# Fitting a nanobody to an acidic and hydrophobic surface of RsfS

The site on the bacterial ribosomal silencing factor RsfS posed a mixed chemical problem. Its loops and strands placed acidic side chains beside hydrophobic ones, so a nanobody had to cover nonpolar surface without stranding charges away from water. All structures and effects on binding described here came from computation, not experiment.

Target sequence: MDNISQNEKLSTIVKALDSKRAEDIRIIEIGDLSIVADYFVIANGTSSTQTKALAEEVEFKMSQIGIEPNRTEGYQGATWVVLDYGDIIVHVFYKETRDHYNLERLWSDGKDIDVKQFLPDEPQD

Starting nanobody: QLQLVESGGGLVQAGGSMRLSCAASRNIVDIGMGWHRQAPGKQRELVAKIRYGKERYADSVKGRFTISRDNTKNTVYLQMNSLKVEDTAVYYCAAVESIFAPLYWGQGTQVTVSS

Predicted structure:
Amino acid sequence: MDNISQNEKLSTIVKALDSKRAEDIRIIEIGDLSIVADYFVIANGTSSTQTKALAEEVEFKMSQIGIEPNRTEGYQGATWVVLDYGDIIVHVFYKETRDHYNLERLWSDGKDIDVKQFLPDEPQD
Amino acid sequence: QLQLVESGGGLVQAGGSMRLSCAASRNIVDIGMGWHRQAPGKQRELVAKIRYGKERYADSVKGRFTISRDNTKNTVYLQMNSLKVEDTAVYYCAAVESIFAPLYWGQGTQVTVSS
């Protein structure tokens, strides 16, 4: 079983979030700043139901490539769900919770990675 | 409360080697551990980290430093080879137990590399 690259993991996560219409998907590279992780992936839903569904879709798609999170947190409240894949931590927020904590501002020294590289140009239906 | 105790620092000549140790007060095998350093007058910088068996190094130490873990002793090591005067700093062990909480830090150990 080959080791899955970080780019392949990021692509899987971003595509899963996009498929469930996540808002404002962001990737912040923090690997040179902190021992916490190499990347944060941040997105939000507009309801607690959508927020939970976004996180579940990420887990489902990652599981299909053989990757389970090392730890998950926040599913019960569904306002800030964390999926800890070790080198990549996925933060799925309810919109108001994202605005309140403003994780992107706290990690503004990180490098913003363009998510469009993981999303093909698709015909709109 | 997690406690981190560094040891192994001291004086070493350029080109030499040194091994730092960081002993944790309890089992933290499933969370991130790493080393930062702070030279006089400079900001603290990440040197090396290990989480879930994955290692990453600052560019300035790649190929010279190795981070490793002994799970039976709850200890993380930094093997530093081919030391340079610019490696002179206080080296701090750090741990992440939860992304919702601040990092845990040791008190630091001085490494001085003389020419």

Residues are numbered sequentially along each chain, not by an antibody scheme. Every swap was made in the binder, on the best version so far, called the working design.

## 1. p.Met33Val and p.Lys54Tyr

Met33 in CDR1 grazed target Ile35, while Lys54 in CDR2 sat near the like charge of target Lys9. The double mutant was predicted to bind more avidly than the start and became the working design. Val33 still only grazed Ile35, but Tyr54 lay against target Gly86 and Asp87, and several contacts shifted elsewhere. Trading repulsion for packing probably helped, although this round did not separate the swaps.

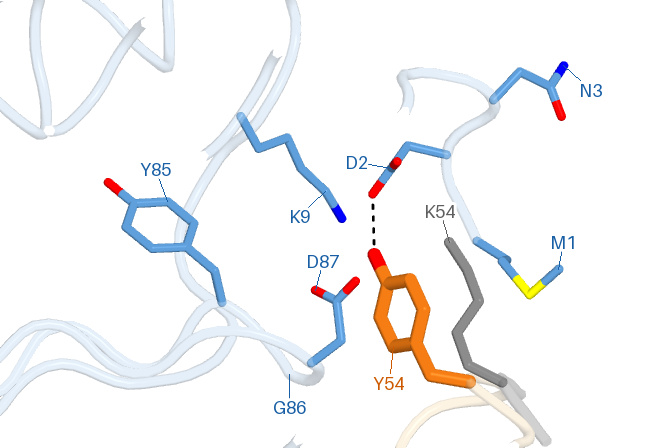
The p.Lys54Tyr swap, with the old side chain gray, the new one orange, and target residues including Lys9, Gly86 and Asp87 blue. Throughout, dashed lines are the polar contacts of just the one model drawn; only those that persist from model to model count as bonds in the text.

## 2. p.Tyr52Arg and p.Arg56Lys

In CDR2, Tyr52 rested on target Asn70 and Gly86, and Arg56 formed salt bridges with target Glu29, Asp32 and Asp38. With both swaps present, modelled binding appeared greatly diminished. Each new side chain made only glancing contact. Lysine kept the charge but perhaps lacked arginine's reach, though either swap could have caused the loss.

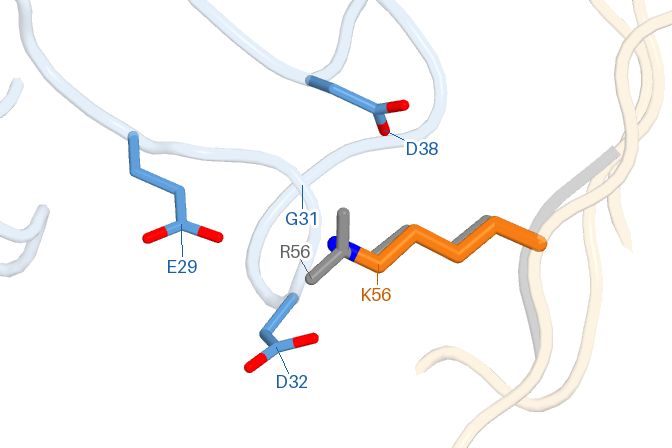
The p.Arg56Lys swap beside target Glu29, Gly31, Asp32 and Asp38.

## 3. p.Gly32Tyr

Gly32 in CDR1 lightly touched target Ile35. Predicted binding went down sharply with tyrosine there. The variant could not be placed reliably on the target, so a lack of room for the ring remained only a plausible explanation.

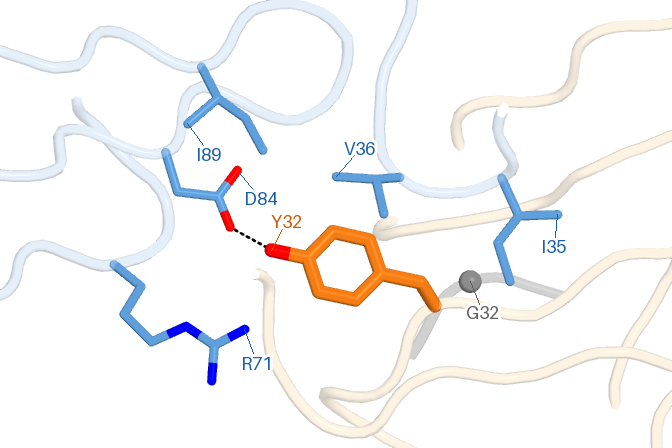
The p.Gly32Tyr swap with target Ile35, Val36, Arg71, Asp84 and Ile89.

## 4. p.Ile31Trp

Ile31 in CDR1 had no lasting contact with the target. The mutant was expected to bind more avidly than the working design, and the swap was kept. Trp31 found no steady partner either, and binder Ile99 lost its packing against target Ile89, so the contacts did not explain the gain.

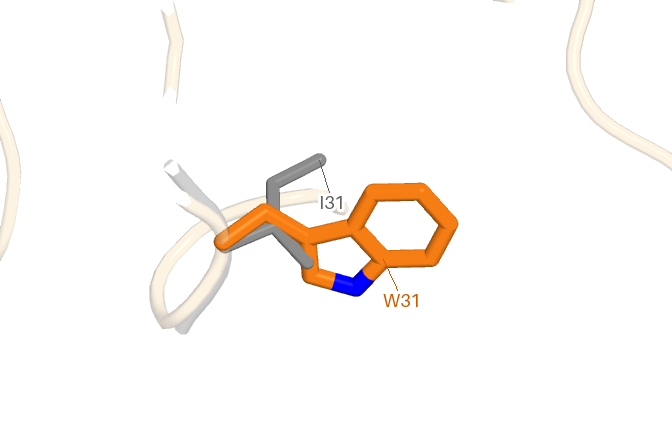
The p.Ile31Trp swap, with no target residue near enough to draw.

## 5. p.Val96Ala

Val96 in CDR3 sat against target Ile35 and Val36. With alanine present, computed binding appeared enhanced, and the swap was carried forward. Ala96 retained only Ile35, and binder Arg51 lost a hydrogen bond to the Val36 backbone. However, binder Ile99 reached target Trp107, and binder Phe100 reached target His91. A smaller side chain may have let CDR3 settle more favorably.

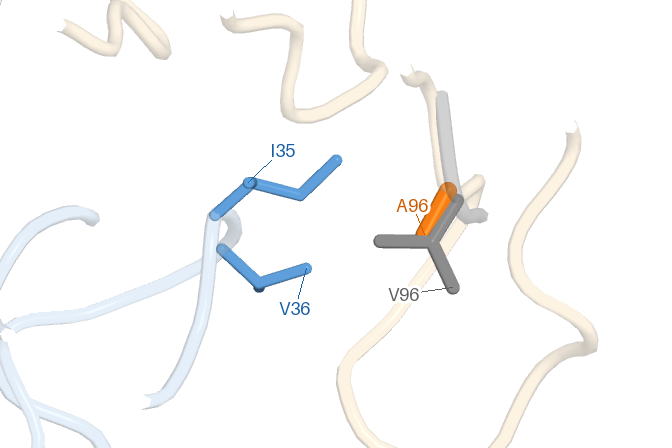
The p.Val96Ala swap beside target Ile35 and Val36.

## 6. p.Tyr54Ser

Tyr54 by now covered target Met1, Asp2, Gly86 and Asp87 and hydrogen-bonded to Asp2. With serine, predicted binding went down. Ser54 merely brushed Asp87, which suggested that a hydroxyl was of little use without the ring that extended it and supplied packing surface.

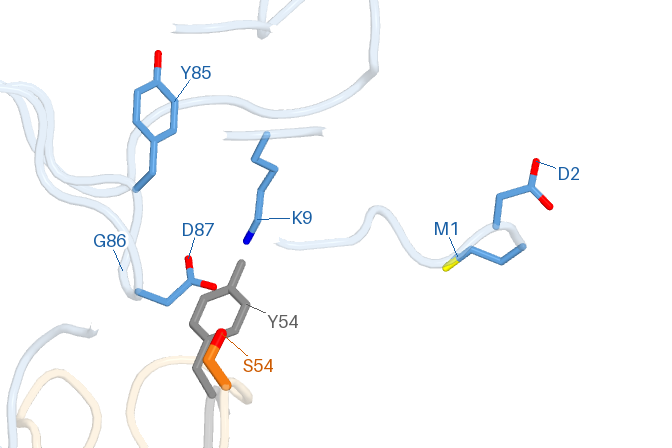
The p.Tyr54Ser swap with target Met1, Asp2, Gly86 and Asp87.

## 7. p.Gly53Arg

Gly53 in CDR2 made only faint contact with target Met1. The mutant was predicted to bind less avidly than the working design. Arg53 formed a salt bridge with target Asp2, but neighboring Tyr54 lost its packing against Met1 and Asp2. The new ion pair apparently did not repay that disturbance.

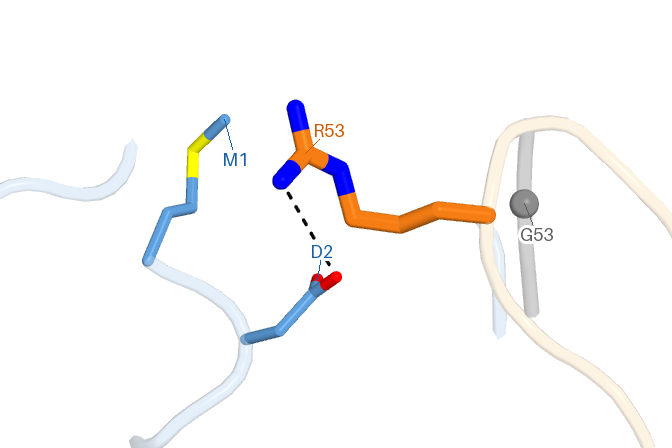
The p.Gly53Arg swap near target Met1 and Asp2.

## 8. p.Ala101Ser

Ala101 in CDR3 had no consistent partner on the target. In the presence of serine, modelled binding appeared essentially unaffected, and the working design kept alanine. Ser101 was equally unengaged, presumably leaving its hydroxyl little to contribute.

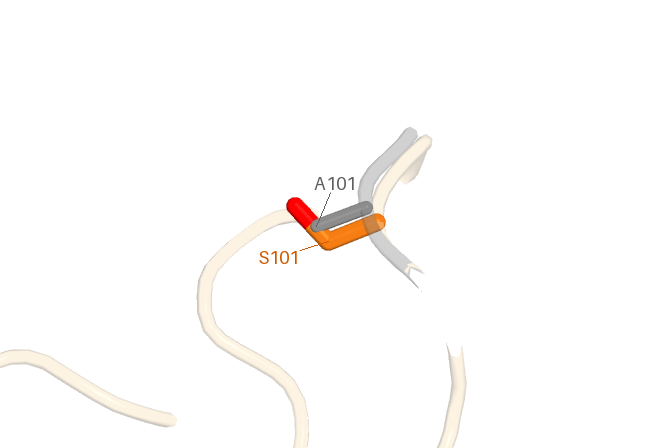
The p.Ala101Ser swap, with no target residue close enough to show.

## 9. p.Gly53Ser

Gly53, which just reached target Met1, was replaced this time by a small polar residue. Computed binding went down. Ser53 made no steady contact, while binder Tyr54 lost its packing against target Met1 and Asp2 and its hydrogen bond to Asp2. Since both serine and arginine disturbed Tyr54, glycine may have permitted a backbone shape that positioned the ring.

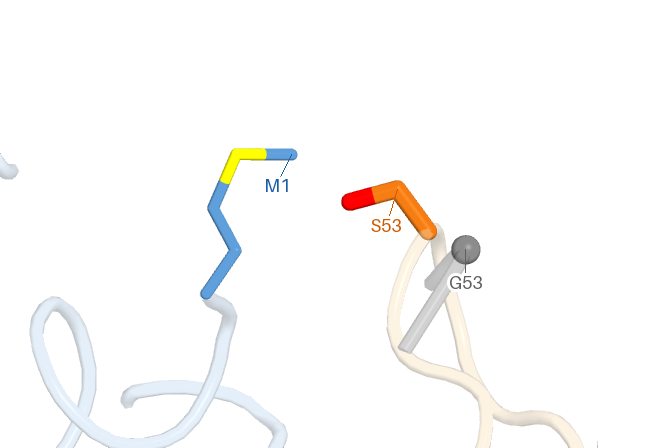
The p.Gly53Ser swap near target Met1.

## 10. p.Tyr54Lys

Tyr54 spanned the target's N-terminus and its Gly86–Asp87 loop. The lysine mutant was expected to bind less avidly than the working design. Lys54 gave up those contacts and stood near target Lys9, where repulsion likely added to the cost. This single swap supported a role for tyrosine in the first round's gain.

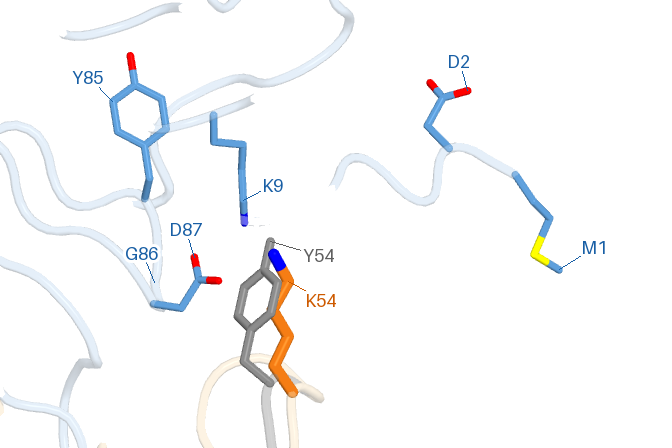
The p.Tyr54Lys swap with target Asp2, Lys9, Gly86 and Asp87.

## 11. p.Arg56Asn

Arg56 paired with target Glu29, Asp32 and Asp38 and leaned on Gly31. With asparagine present, predicted binding appeared diminished. Asn56 managed only a hydrogen bond to Asp38. A short, neutral amide seemed a poor substitute for a broad, charged guanidinium group among these carboxylates.

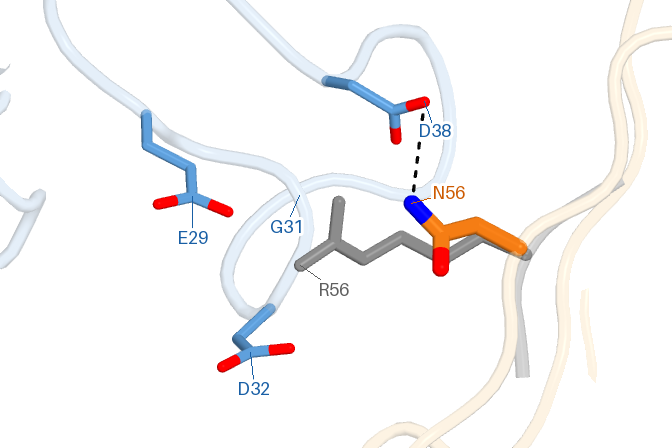
The p.Arg56Asn swap beside target Glu29, Gly31, Asp32 and Asp38.

## 12. p.Tyr54Arg and p.Ser98Gly

Tyr54 lay across target Met1, Asp2, Gly86 and Asp87, while Ser98 in CDR3 skimmed target Val36. Modelled binding went down with the pair. Arg54 formed salt bridges with Asp2 and Asp87 but approached target Lys9. Gly98 still skimmed Val36, and binder Phe100 lost contact with target Leu103. The ion pairs may not have offset repulsion and lost ring packing, though a looser CDR3 could also have contributed.

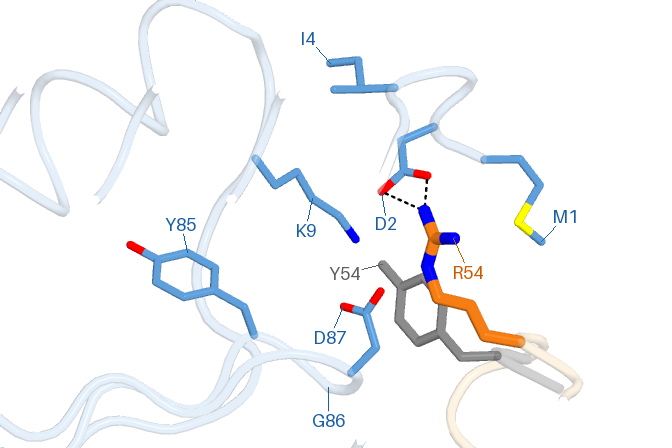
The p.Tyr54Arg swap with target Met1, Asp2, Lys9 and Asp87.

## 13. p.Tyr52His and p.Tyr54Val

Tyr52 contacted target Asn70 and Gly86, and Tyr54 contacted target Met1, Asp2, Gly86 and Asp87. The double mutant was predicted to bind far less avidly than the working design. His52 scarcely reached Asn70 and Gly86, and Val54 only brushed target Gln6 and Asp38. Both replacements were probably too small to cover this surface, but their separate costs were unknown.

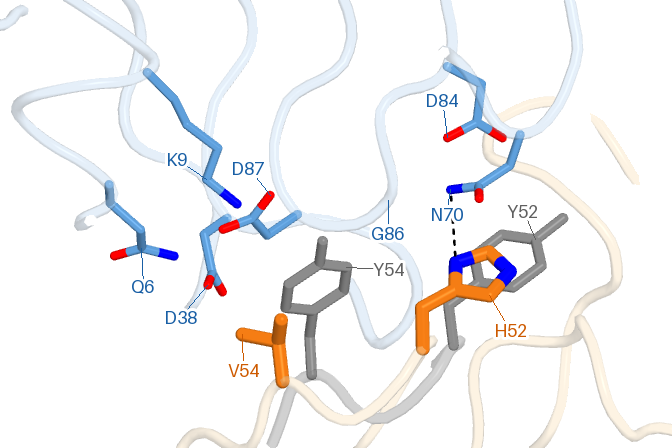
The p.Tyr52His and p.Tyr54Val swaps with target Gln6, Asp38, Asn70, Gly86 and Asp87.

## 14. p.Gly34Met

Gly34 in CDR1 was in marginal contact with target Ile35. In the presence of methionine, computed binding appeared greatly diminished. Met34 packed against Ile35, but binder Tyr54 stopped packing against target Asp2, and binder Ile99 lost target Trp107. The added bulk may have wedged the surfaces apart.

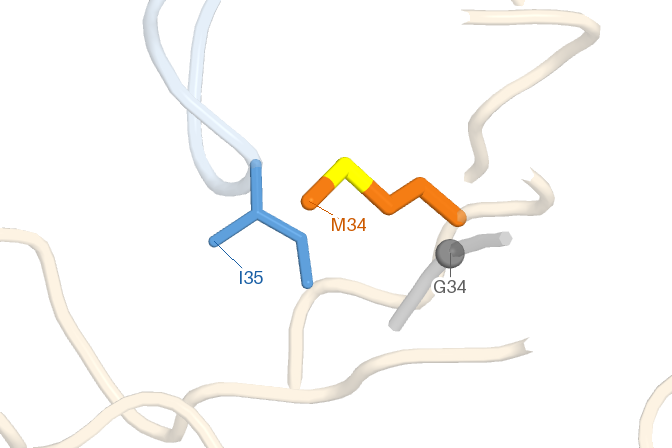
The p.Gly34Met swap beside target Ile35.

## 15. p.Ala96Asn

Ala96 rested on target Ile35. With asparagine, predicted binding went down. Asn96 touched both Ile35 and Val36 of the target, as valine had. Both larger residues thus fared worse than alanine, suggesting limited room, and burying a polar amide may have carried its own penalty.

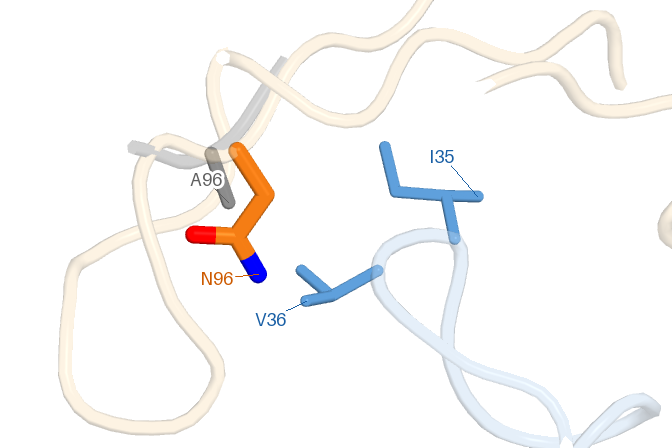
The p.Ala96Asn swap beside target Ile35 and Val36.

## 16. p.Ala94Phe

Ala94, at the base of CDR3, grazed target Ile35. The mutant was expected to bind much less avidly than the working design. Phe94 packed against Ile35 with no loss seen elsewhere, so the contacts alone did not account for the drop. Crowding was one possibility.

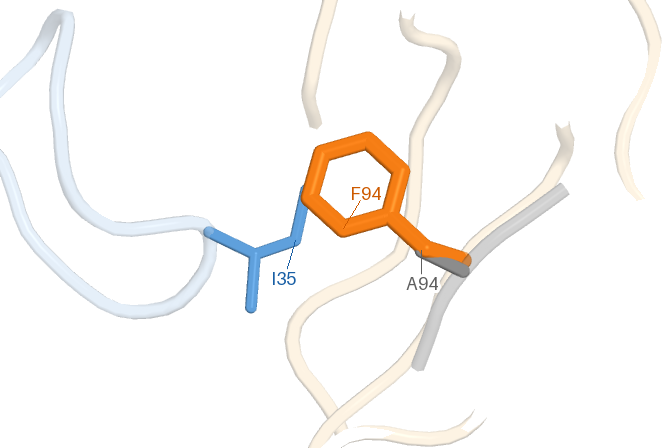
The p.Ala94Phe swap beside target Ile35.

## 17. p.Gly34Glu and p.Arg51Tyr

Gly34 brushed target Ile35, while Arg51 in CDR2 lay against target Val36 and formed a salt bridge with target Asp84. With both swaps present, modelled binding appeared severely diminished. No trustworthy arrangement of the complex emerged. A larger, charged residue beside Ile35, the removal of Asp84's partner, or both could have been responsible.

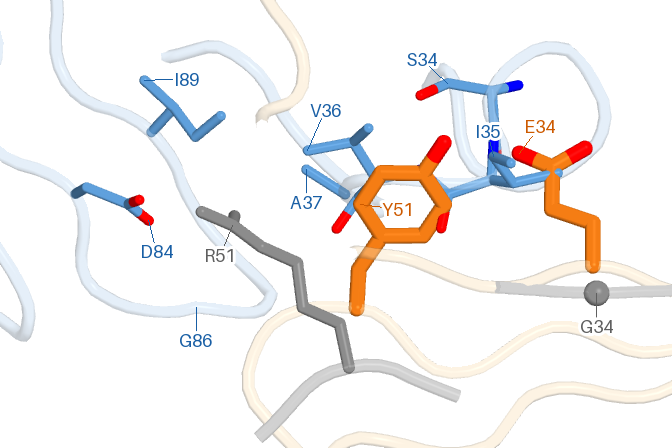
The p.Gly34Glu and p.Arg51Tyr swaps laid onto the earlier design's pose, with target Ile35, Val36 and Asp84.

## 18. p.Arg51Trp and p.Ser98Asn

Arg51 engaged target Val36 and Asp84, and Ser98 lightly touched Val36. Predicted binding went down steeply. Trp51 packed against target Val36 and Gly86 and hydrogen-bonded to their backbones, while Asn98 skimmed target Val36 and Arg71. Binder Arg56 gained target Asp87 but lost Glu29 and Gly31, and binder Tyr54 lost target Met1. The missing Asp84 salt bridge and rearranged CDR2 contacts probably outweighed the gains, although neither swap was tested alone.

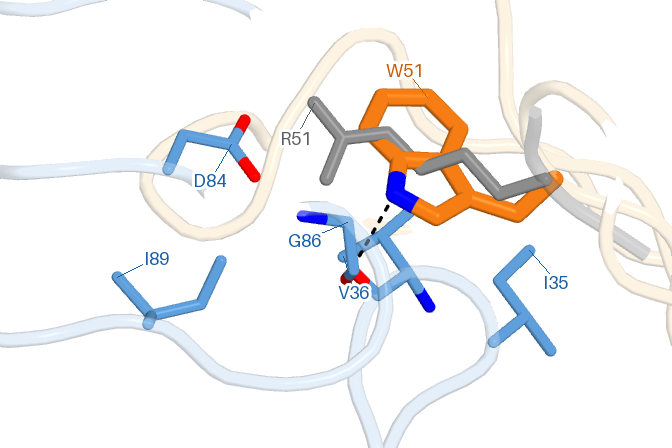
The p.Arg51Trp swap with target Val36, Asp84 and Gly86.

## 19. p.Tyr54Glu

Tyr54 covered target Met1, Asp2, Gly86 and Asp87. The glutamate mutant was predicted to bind far less avidly than the working design. Glu54 held no steady contact, and binder Arg56 lost its hold on target Gly31 and Asp32. Repulsion from Asp2 and Asp87 likely compounded the loss of the ring.

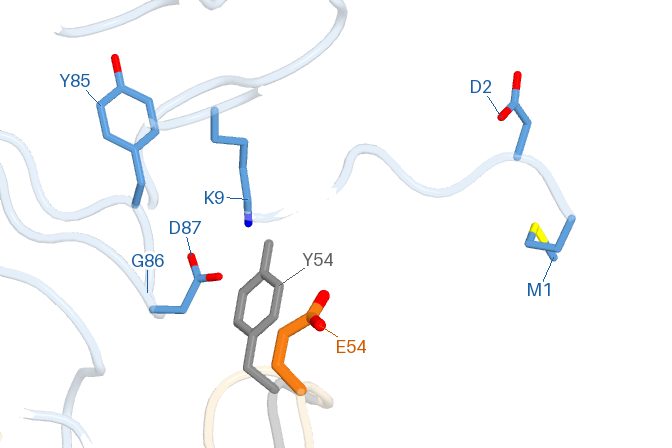
The p.Tyr54Glu swap with target Asp2, Lys9, Gly86 and Asp87.

## What the predictions favored

The best design was the working design from round 5, carrying p.Ile31Trp, p.Met33Val, p.Lys54Tyr and p.Val96Ala. It was predicted to bind far better than the start, through a confidently modelled interface.

Final nanobody: QLQLVESGGGLVQAGGSMRLSCAASRNIVDWGVGWHRQAPGKQRELVAKIRYGYERYADSVKGRFTISRDNTKNTVYLQMNSLKVEDTAVYYCAAAESIFAPLYWGQGTQVTVSS

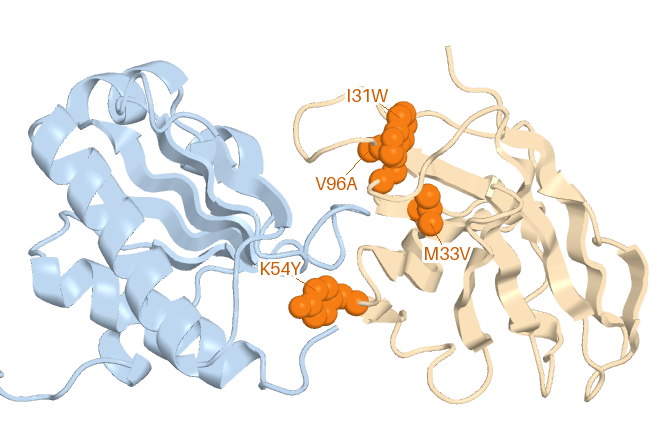
The whole final complex, with the target pale blue, the binder pale orange and the side chains that differ from the start as orange spheres.

In CDR2, the predictions favored arginine at 51 facing target Asp84, and arginine at 56 facing target Glu29, Asp32 and Asp38. Binder Lys49, never varied, also paired with Asp38 and hydrogen-bonded to the nearby target backbone. Tyrosines at 52 and 54 covered the surface around target Gly86, with glycine preferred between them. The evidence for 51 and 52 came only from paired swaps.

In CDR3, Ile99 and Phe100, also never varied, supplied hydrophobic packing. Ile99 met target Val36, Phe40, Ile89 and Trp107, and Phe100 met target Trp80, His91 and Leu103. Around target Ile35, the predictions favored small binder residues: glycine at 32 and 34, and alanine at 94 and 96. Tryptophan was preferred at binder position 31 for reasons the contacts did not reveal.

The predictions disfavored added bulk around target Ile35, a charged or short side chain at binder position 54, and new contacts bought at the expense of CDR2's existing salt bridges and ring packing.